The target is corrinoid adenosyltransferase from Holdemania.

Target sequence: MIVTTKTGDQGTTEIQGGRISKADPLIEVLGDLDELSAECLVLASGFSGYRKSMKQIVTQLSAASAMLSGYGEADLGRFIRMLEIEIESNVKAAGEFRFHYPFDNPESAALNRLRAISRRVERHWWKLQETRKTDPSLGVYLNRISDYFYALQIQSAAGSEI

Starting minibinder sequence: DALDRIEDELDPEEREIVRIMREVAGDDEELRELIDELIEEYGFDGEFFFLFEKLVKNGYSREEIKELLRRLRE

Backbone model:
Amino acid sequence: MIVTTKTGDQGTTEIQGGRISKADPLIEVLGDLDELSAECLVLASGFSGYRKSMKQIVTQLSAASAMLSGYGEADLGRFIRMLEIEIESNVKAAGEFRFHYPFDNPESAALNRLRAISRRVERHWWKLQETRKTDPSLGVYLNRISDYFYALQIQSAAGSEI
Amino acid sequence: DALDRIEDELDPEEREIVRIMREVAGDDEELRELIDELIEEYGFDGEFFFLFEKLVKNGYSREEIKELLRRLRE
Repeated sequence: MIVTTKTGDQGTTEIQGGRISKADPLIEVLGDLDELSAECLVLASGFSGYRKSMKQIVTQLSAASAMLSGYGEADLGRFIRMLEIEIESNVKAAGEFRFHYPFDNPESAALNRLRAISRRVERHWWKLQETRKTDPSLGVYLNRISDYFYALQIQSAAGSEI
Repeated sequence: DALDRIEDELDPEEREIVRIMREVAGDDEELRELIDELIEEYGFDGEFFFLFEKLVKNGYSREEIKELLRRLRE
């Protein structure tokens, strides 16, 4: 197995259609999606109740990354519809809730971090749109992802099962 | 139906979700058709199984679940 390939040493990396600069806003968003996936796995490794849901999110993020880099297609509409129903269900399960910082709930704190990261990914995606046209449904999906983590956060803070 | 085709491939947790789907659907023909269509679209390892269980656990009624599944199908 070769871990160090050195193909990126010249400040470029590969996508469908050739190589581009590592400073390209598209690479920023792809890196963001990779980071978000990694943080989902951190949550799932620390709190086993999230394993199934985080595997689903990571799968969706992988499909979105493949679509952005030109290596695949994704039905983002399907992901968006699923997330919308999930969000509604989690909010219903939380009942009445008022925002407060989750100093005494590490699960909620981890979800809040994921929400903040996903909001950064969305901002970088909008920055990318200034220089590249990409499927606008990805912007909707990223917006729903931050809402999804918020809904999980308030449900976990209310003590409801996820 | 789609549930019959996949049952042997399911783990114990997934089989329990299938049992729940059948109980909730009962004789409701529309709900059975919605479940079949969504399993075909999302697969038995997919997000739909987890979603259905969550809706039931969170106290959604049969009629509420039907409406949500109609939205999911669009």

All structures and binding effects described here are computed predictions, not experimental observations.

## Mutant 1: Y60N

True or false: Y60N would cost the binder some of its predicted binding? False; it is predicted to gain binding.

The binder's loop tyrosine lay against target S89 and K92 and hydrogen-bonded to the backbone of E88 and S89. Asparagine keeps only a bond to S89. Nearby, binder N58 gains bonds to target N90 and Q155, and binder K54 trades its salt bridge with target E86 for a bond to Q155. The smaller residue may let these neighbours settle better. This mutant becomes the template, the best design so far.

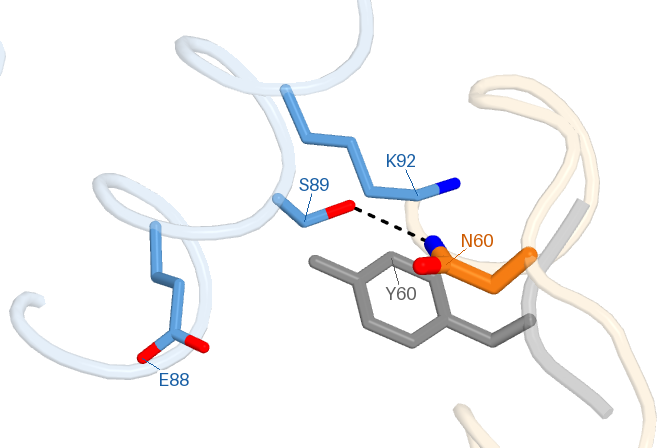
Y60N with target E88, S89 and K92, showing the old side chain in gray, the new one in orange and target residues in blue. Throughout, dashed lines are the polar contacts of just the one model drawn; only those that persist from model to model count as bonds in the text.

## Mutant 2: F50M+N58Q

What verdict would you give F50M+N58Q? Strongly unfavourable; predicted binding drops sharply.

Both sit in binder helix 4. The phenylalanine covered target K52, S53 and Q56, whereas methionine reaches only K52. The longer glutamine still bonds to target S89 and N90 but loses Q155 and A93. Either change could be responsible, and the template stays.

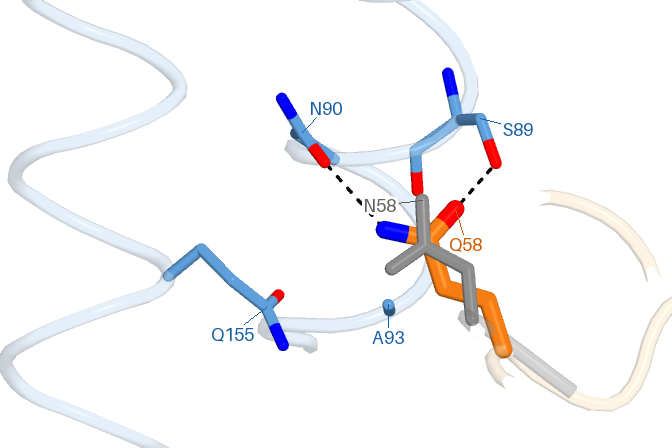
N58Q with target S89, N90, A93 and Q155.

## Mutant 3: Y42M+R71M+E74Y

What is the predicted binding consequence of Y42M+R71M+E74Y? Decline.

In binder helix 5, M71 touches target E84 and I85 but lacks the charge for arginine's salt bridge with E88. In helix 3, M42 still meets target R78 and M82 but loses a backbone hydrogen bond to R78. Binder Y74 adds a backbone bond to target R81, apparently too little compensation.

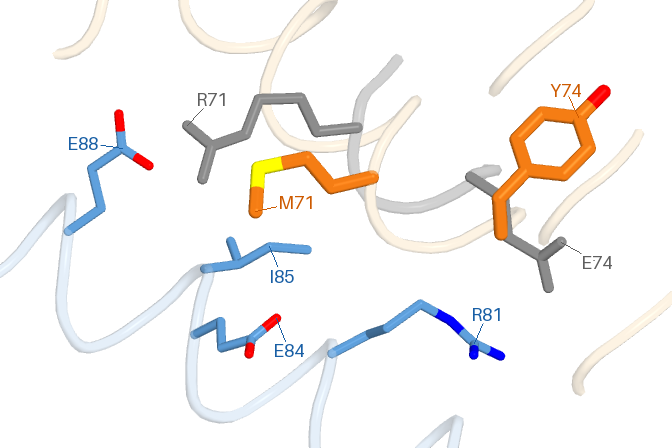
R71M and E74Y with target R81, E84, I85 and E88.

## Mutant 4: F50D+N60Q+L72Y

Is F50D+N60Q+L72Y worth pursuing? No, it is predicted to bind worse.

Binder D50 forms a salt bridge with target K52 but gives up the ring's contact with S53 and Q56. Binder Q60 keeps the bond to target S89, and Y72 in helix 5 adds bonds to target R78 and R81. The new polar contacts may not repay the lost packing, which includes binder L51 against target I85.

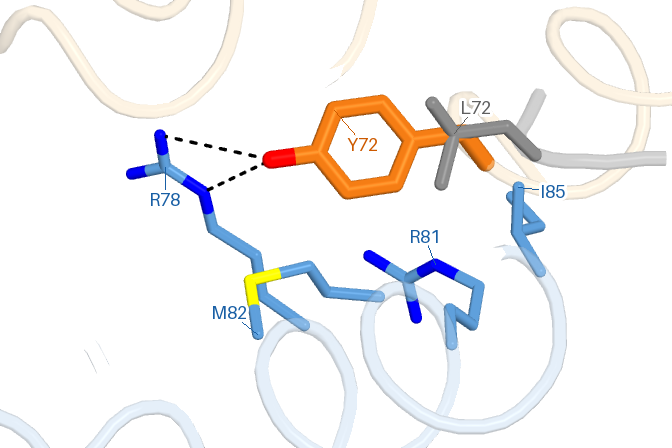
L72Y with target R78, R81, M82 and I85.

## Mutant 5: Y42L+F48Y+L68H

Before I order Y42L+F48Y+L68H, does it hurt binding? Yes, predicted binding suffers badly.

Binder L42 keeps touching target R78 but loses the backbone bond and the contact with M82. Binder Y48, in helix 4, now rests on that methionine. In helix 5, H68 puts a polar ring against target I85, probably a poorer partner than leucine. The blame cannot be divided among the three.

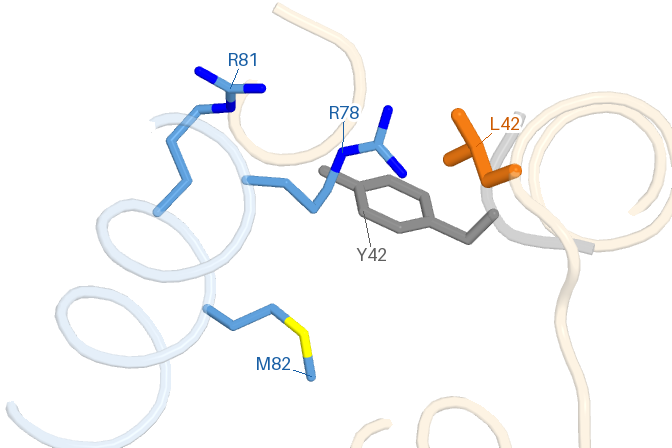
Y42L with target R78, R81 and M82.

## Mutant 6: E47M+F50Y

True or false: E47M+F50Y would weaken predicted binding? False; the model has it gaining.

In binder helix 4, E47 formed a salt bridge with target R78 and touched M82. Methionine gives up the bridge and nestles among target T59, Q60, F79 and M82, a partly hydrophobic patch that plausibly suits it. Binder Y50 retains the ring's contacts with target K52, S53 and Q56 and adds a hydrogen bond to E86. Neither mutation is tested alone, and both enter the template.

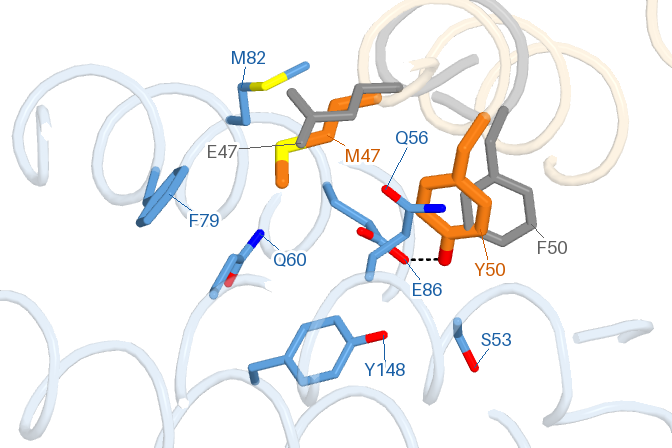
E47M and F50Y with target S53, Q56, Q60, F79, M82, E86 and Y148.

## Mutant 7: F48A+L55I

How would you judge F48A+L55I? Very unfavourable; computed binding falls steeply.

Binder L55, in helix 4, sat against target I85, which isoleucine only grazes. Binder F48 had little contact with target M82, and alanine has none, though removing the ring might also unsettle the binder's own core. Binder K54 and N58 lose bonds to target Q155 and N90, respectively.

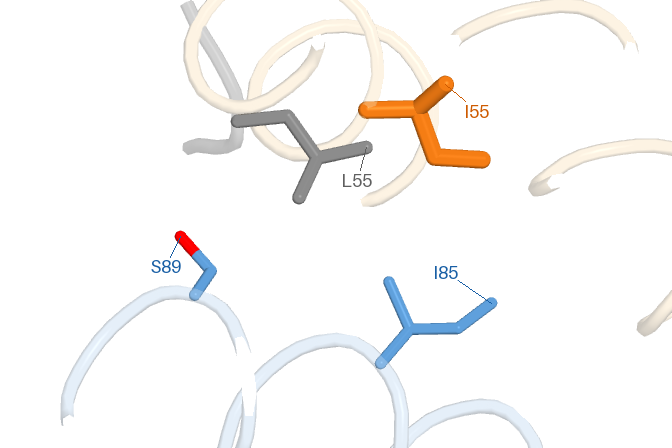
L55I with target I85 and S89.

## Mutant 8: E41A+K54S+R71K

Which word sums up the predicted effect of E41A+K54S+R71K on binding? Decline.

Binder K54 reached from helix 4 to target E86, Q155 and the backbone of I162. The short serine bonds only to E86, and binder Y50 loses its hold on that residue. Binder K71 preserves the salt bridge with target E88 but leaves I85, while position 41 makes no lasting contact either way. Lost reach at 54 is a plausible cause.

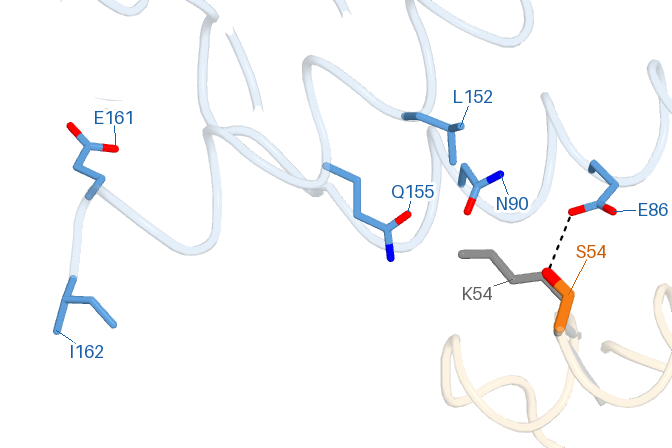
K54S with target E86, Q155 and I162 among the residues drawn.

## Mutant 9: F48N+N58H

Does F48N+N58H deserve a follow-up? No, it is expected to bind far worse.

Binder N48 gains a hydrogen bond to target R78, at the price of a large hydrophobic side chain. Binder H58 still bonds to target S89 but no longer to N90 or Q155, and binder Y50 parts from target E86. The bulkier histidine may fit this polar cluster poorly, though F48N could matter as much.

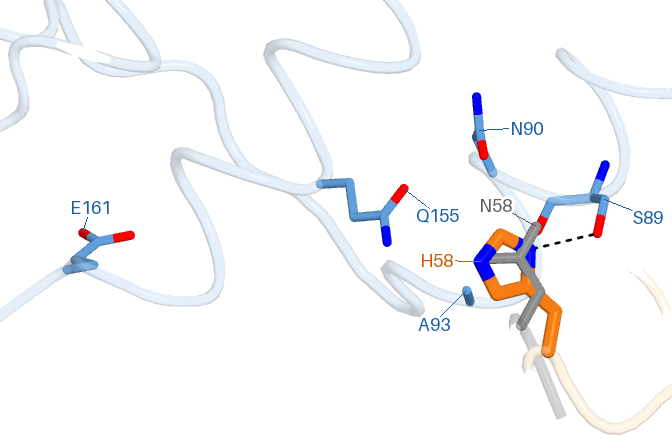
N58H with target S89, N90, A93, Q155 and E161.

## Mutant 10: E13G+L51A+E53K

Before E13G+L51A+E53K goes on the order sheet, would it harm binding? Yes, severely, by the prediction.

Binder E13 in helix 2 and E53 in helix 4 each formed a salt bridge with target K52. Both bridges vanish, and the new lysine brings a like charge near K52. Binder A51 still touches target M82 and E86 but cannot reach I85 as leucine did. Charge pairing and hydrophobic contact are lost together.

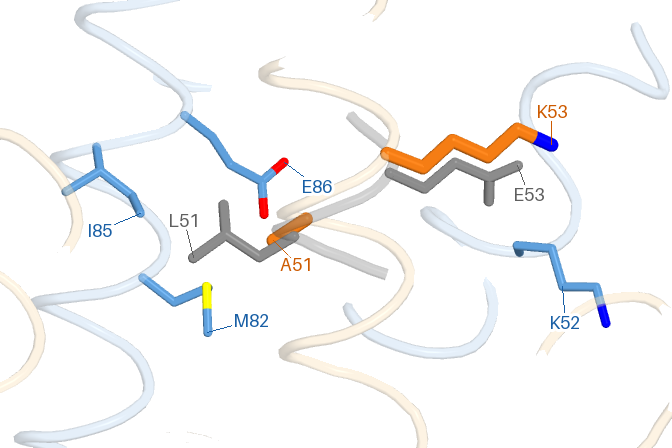
L51A and E53K with target K52, M82, I85 and E86.

## Mutant 11: Y50L+E64V+R71W

True or false: Y50L+E64V+R71W would cost predicted binding? True; it fares far worse, with no reliable bound arrangement emerging.

The new contacts are therefore unknown. In the template, binder Y50 bonds to target E86, and binder E64 and R71 in helix 5 pair with target K92 and E88. The hydrophobic replacements can make none of these polar links, which may explain the result.

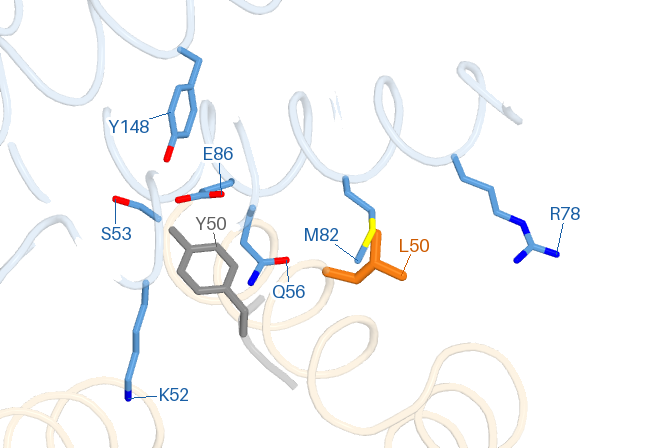
Y50L, laid onto the template's pose, with target K52, S53, Q56 and E86 among the residues drawn.

## Mutant 12: Y42E+K54S

What is your verdict on Y42E+K54S? Strongly unfavourable; modelled binding goes well down.

Binder E42 forms a salt bridge with target R78 but loses tyrosine's contact with M82 and its bond to R81. As in mutant 8, binder S54 falls short of target Q155 and I162, and binder Y50 lets go of target E86. The repetition suggests that lysine's length matters, although K54S is not isolated.

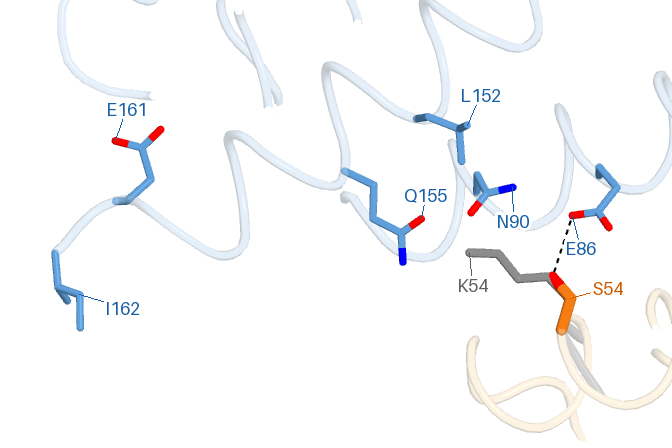
K54S with target E86, N90, L152, Q155, E161 and I162.

## Mutant 13: N58T+L72F

What does N58T+L72F do to predicted binding? Decline, and a large one.

Binder T58 bonds only to target S89, abandoning N90, Q155 and A93. Binder F72 adds contact with target I85, but binder L51 loses it, perhaps crowded out. Glutamine, histidine and threonine at 58 all miss target Q155, each alongside another mutation.

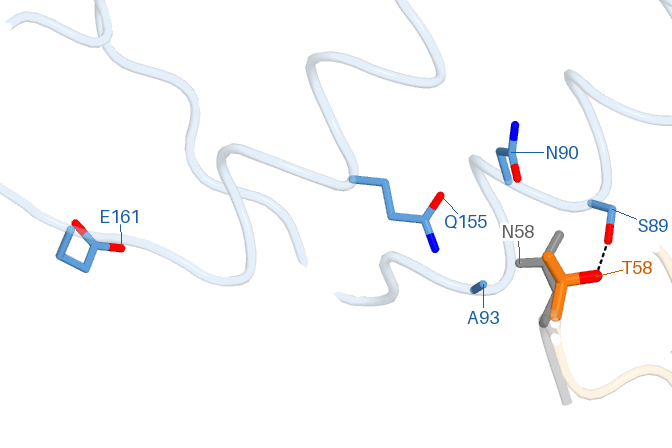
N58T with target S89, N90, A93, Q155 and E161.

## Mutant 14: E74Q

Is E74Q worth pursuing? Not for binding, which is predicted to be about unchanged.

The binder's last residue had no lasting target contact, and glutamine only brushes target R81. Binder L72 gains contact with target I85 as binder R71 loses it. This charge seems to matter little, and the template stays.

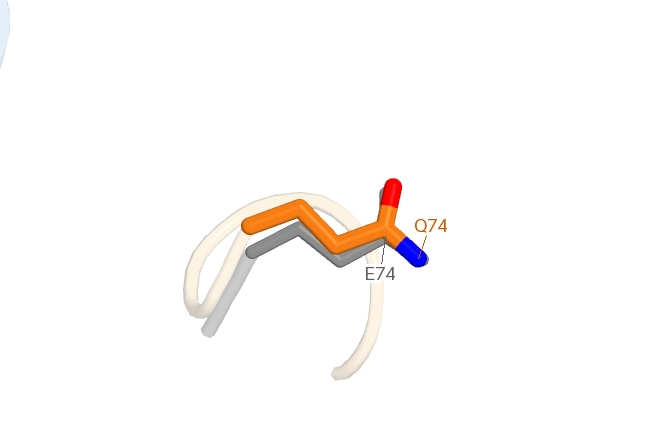
E74Q, with no target residue close enough to be drawn.

## Mutant 15: L38N+R71K+E74Q

Before I order L38N+R71K+E74Q, does it hurt binding? No, it is predicted to help.

In binder helix 3, L38 made no sustained target contact, whereas asparagine hydrogen-bonds to target R78. Binder K71 keeps arginine's contacts with target I85 and E88, and binder Q74 rests against target R81. Binder L68 and L72 gain contact with target E88 and I85, respectively. E74Q alone was neutral, so the gain probably involves L38N, R71K or the combination. All three join the template.

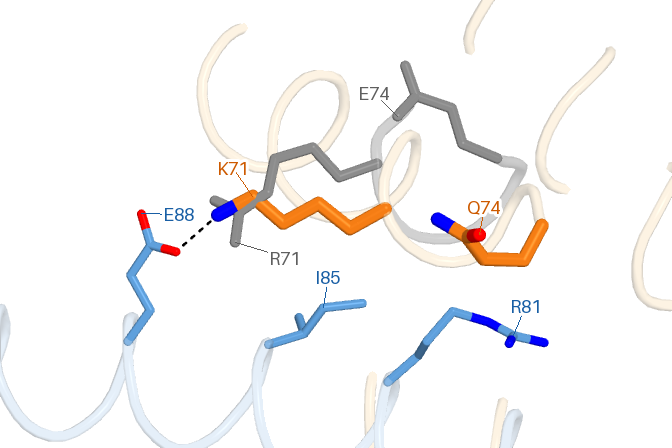
R71K and E74Q with target R81, I85 and E88.

## Mutant 16: L55V

True or false: L55V would reduce predicted binding? True, and by a lot.

Valine only skims target I85 and S89, where leucine sat firmly against I85, and binder K54 loses its bond to the backbone of target I162. This single mutation echoes L55I in mutant 7. Both replacements branch close to the backbone, which probably suits the helix less well and leaves I85 poorly covered.

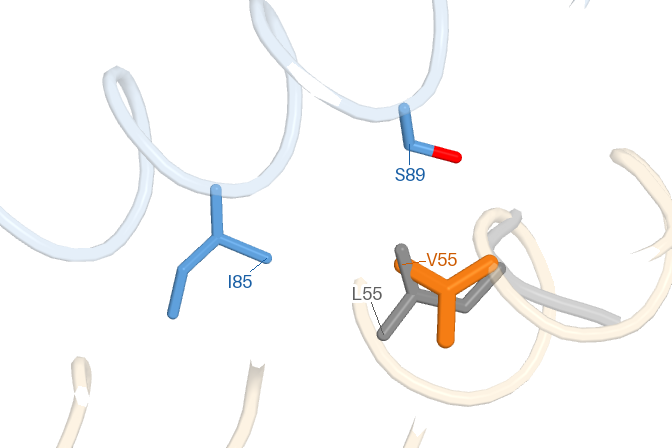
L55V with target I85 and S89.

## Mutant 17: K57F+E64D+L72F

What verdict does K57F+E64D+L72F earn? Very unfavourable; predicted binding falls far, and the binder cannot be placed with confidence.

In the template, binder K57 in helix 4 lies against target E161, binder E64 pairs with target K92, and binder L72 meets target R81, M82 and I85. Removing a charge, shortening an acid or adding bulk could each interfere, but there are no trustworthy new contacts to settle it.

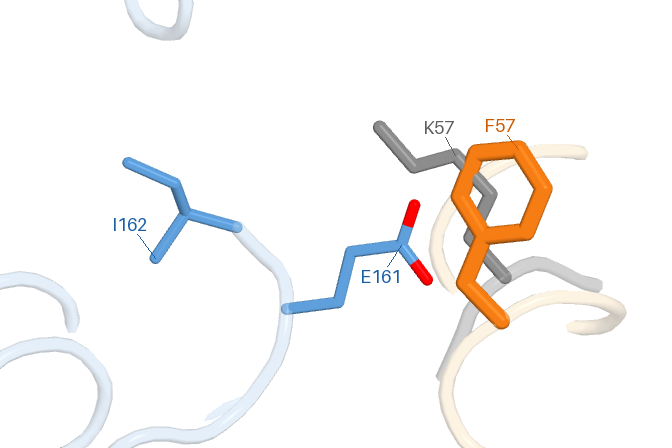
K57F, laid onto the template's pose, with target E161 and I162.

## What the target wants

Mutant 15 is the best design overall, carrying L38N+E47M+F50Y+Y60N+R71K+E74Q. It is predicted to bind far better than the starting design, with a confidently modelled interface.

Final sequence: DALDRIEDELDPEEREIVRIMREVAGDDEELRELIDENIEEYGFDGMFFYLFEKLVKNGNSREEIKELLRKLRQ

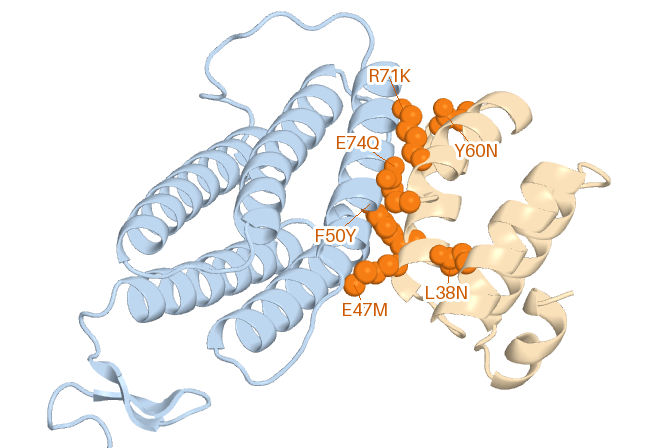
The final complex, with the target in pale blue, the binder in pale orange and side chains that differ from the start as orange spheres.

The predictions favour hydrophobic cover for target F79, M82 and I85, supplied by binder M47, F48, L51, L55, L68 and L72. The evidence for leucine is most direct at 55. Aromatic residues appear to suit binder position 42, beside target R78, and position 50, where tyrosine spans target K52 to Q56 and bonds to E86.

Around that centre, they favour polar side chains of the right length: binder K54 reaching target Q155 and I162, binder N58 linking target S89, N90 and Q155, a small asparagine at binder position 60, and binder N38 bonding to target R78. Complementary charges line the edges, with binder E13 and E53 facing target K52, binder E64 facing target K92, and binder lysine or arginine at 71 facing target E88.

The predictions argue against valine or isoleucine at binder position 55 and, less firmly because those mutations came in groups, against shortening 51 or 54, replacing N58, removing the rings at 42, 48 or 50, enlarging 72, or stripping the edge charges. An added hydrogen bond or salt bridge is no guarantee of better predicted binding when existing packing is lost with it.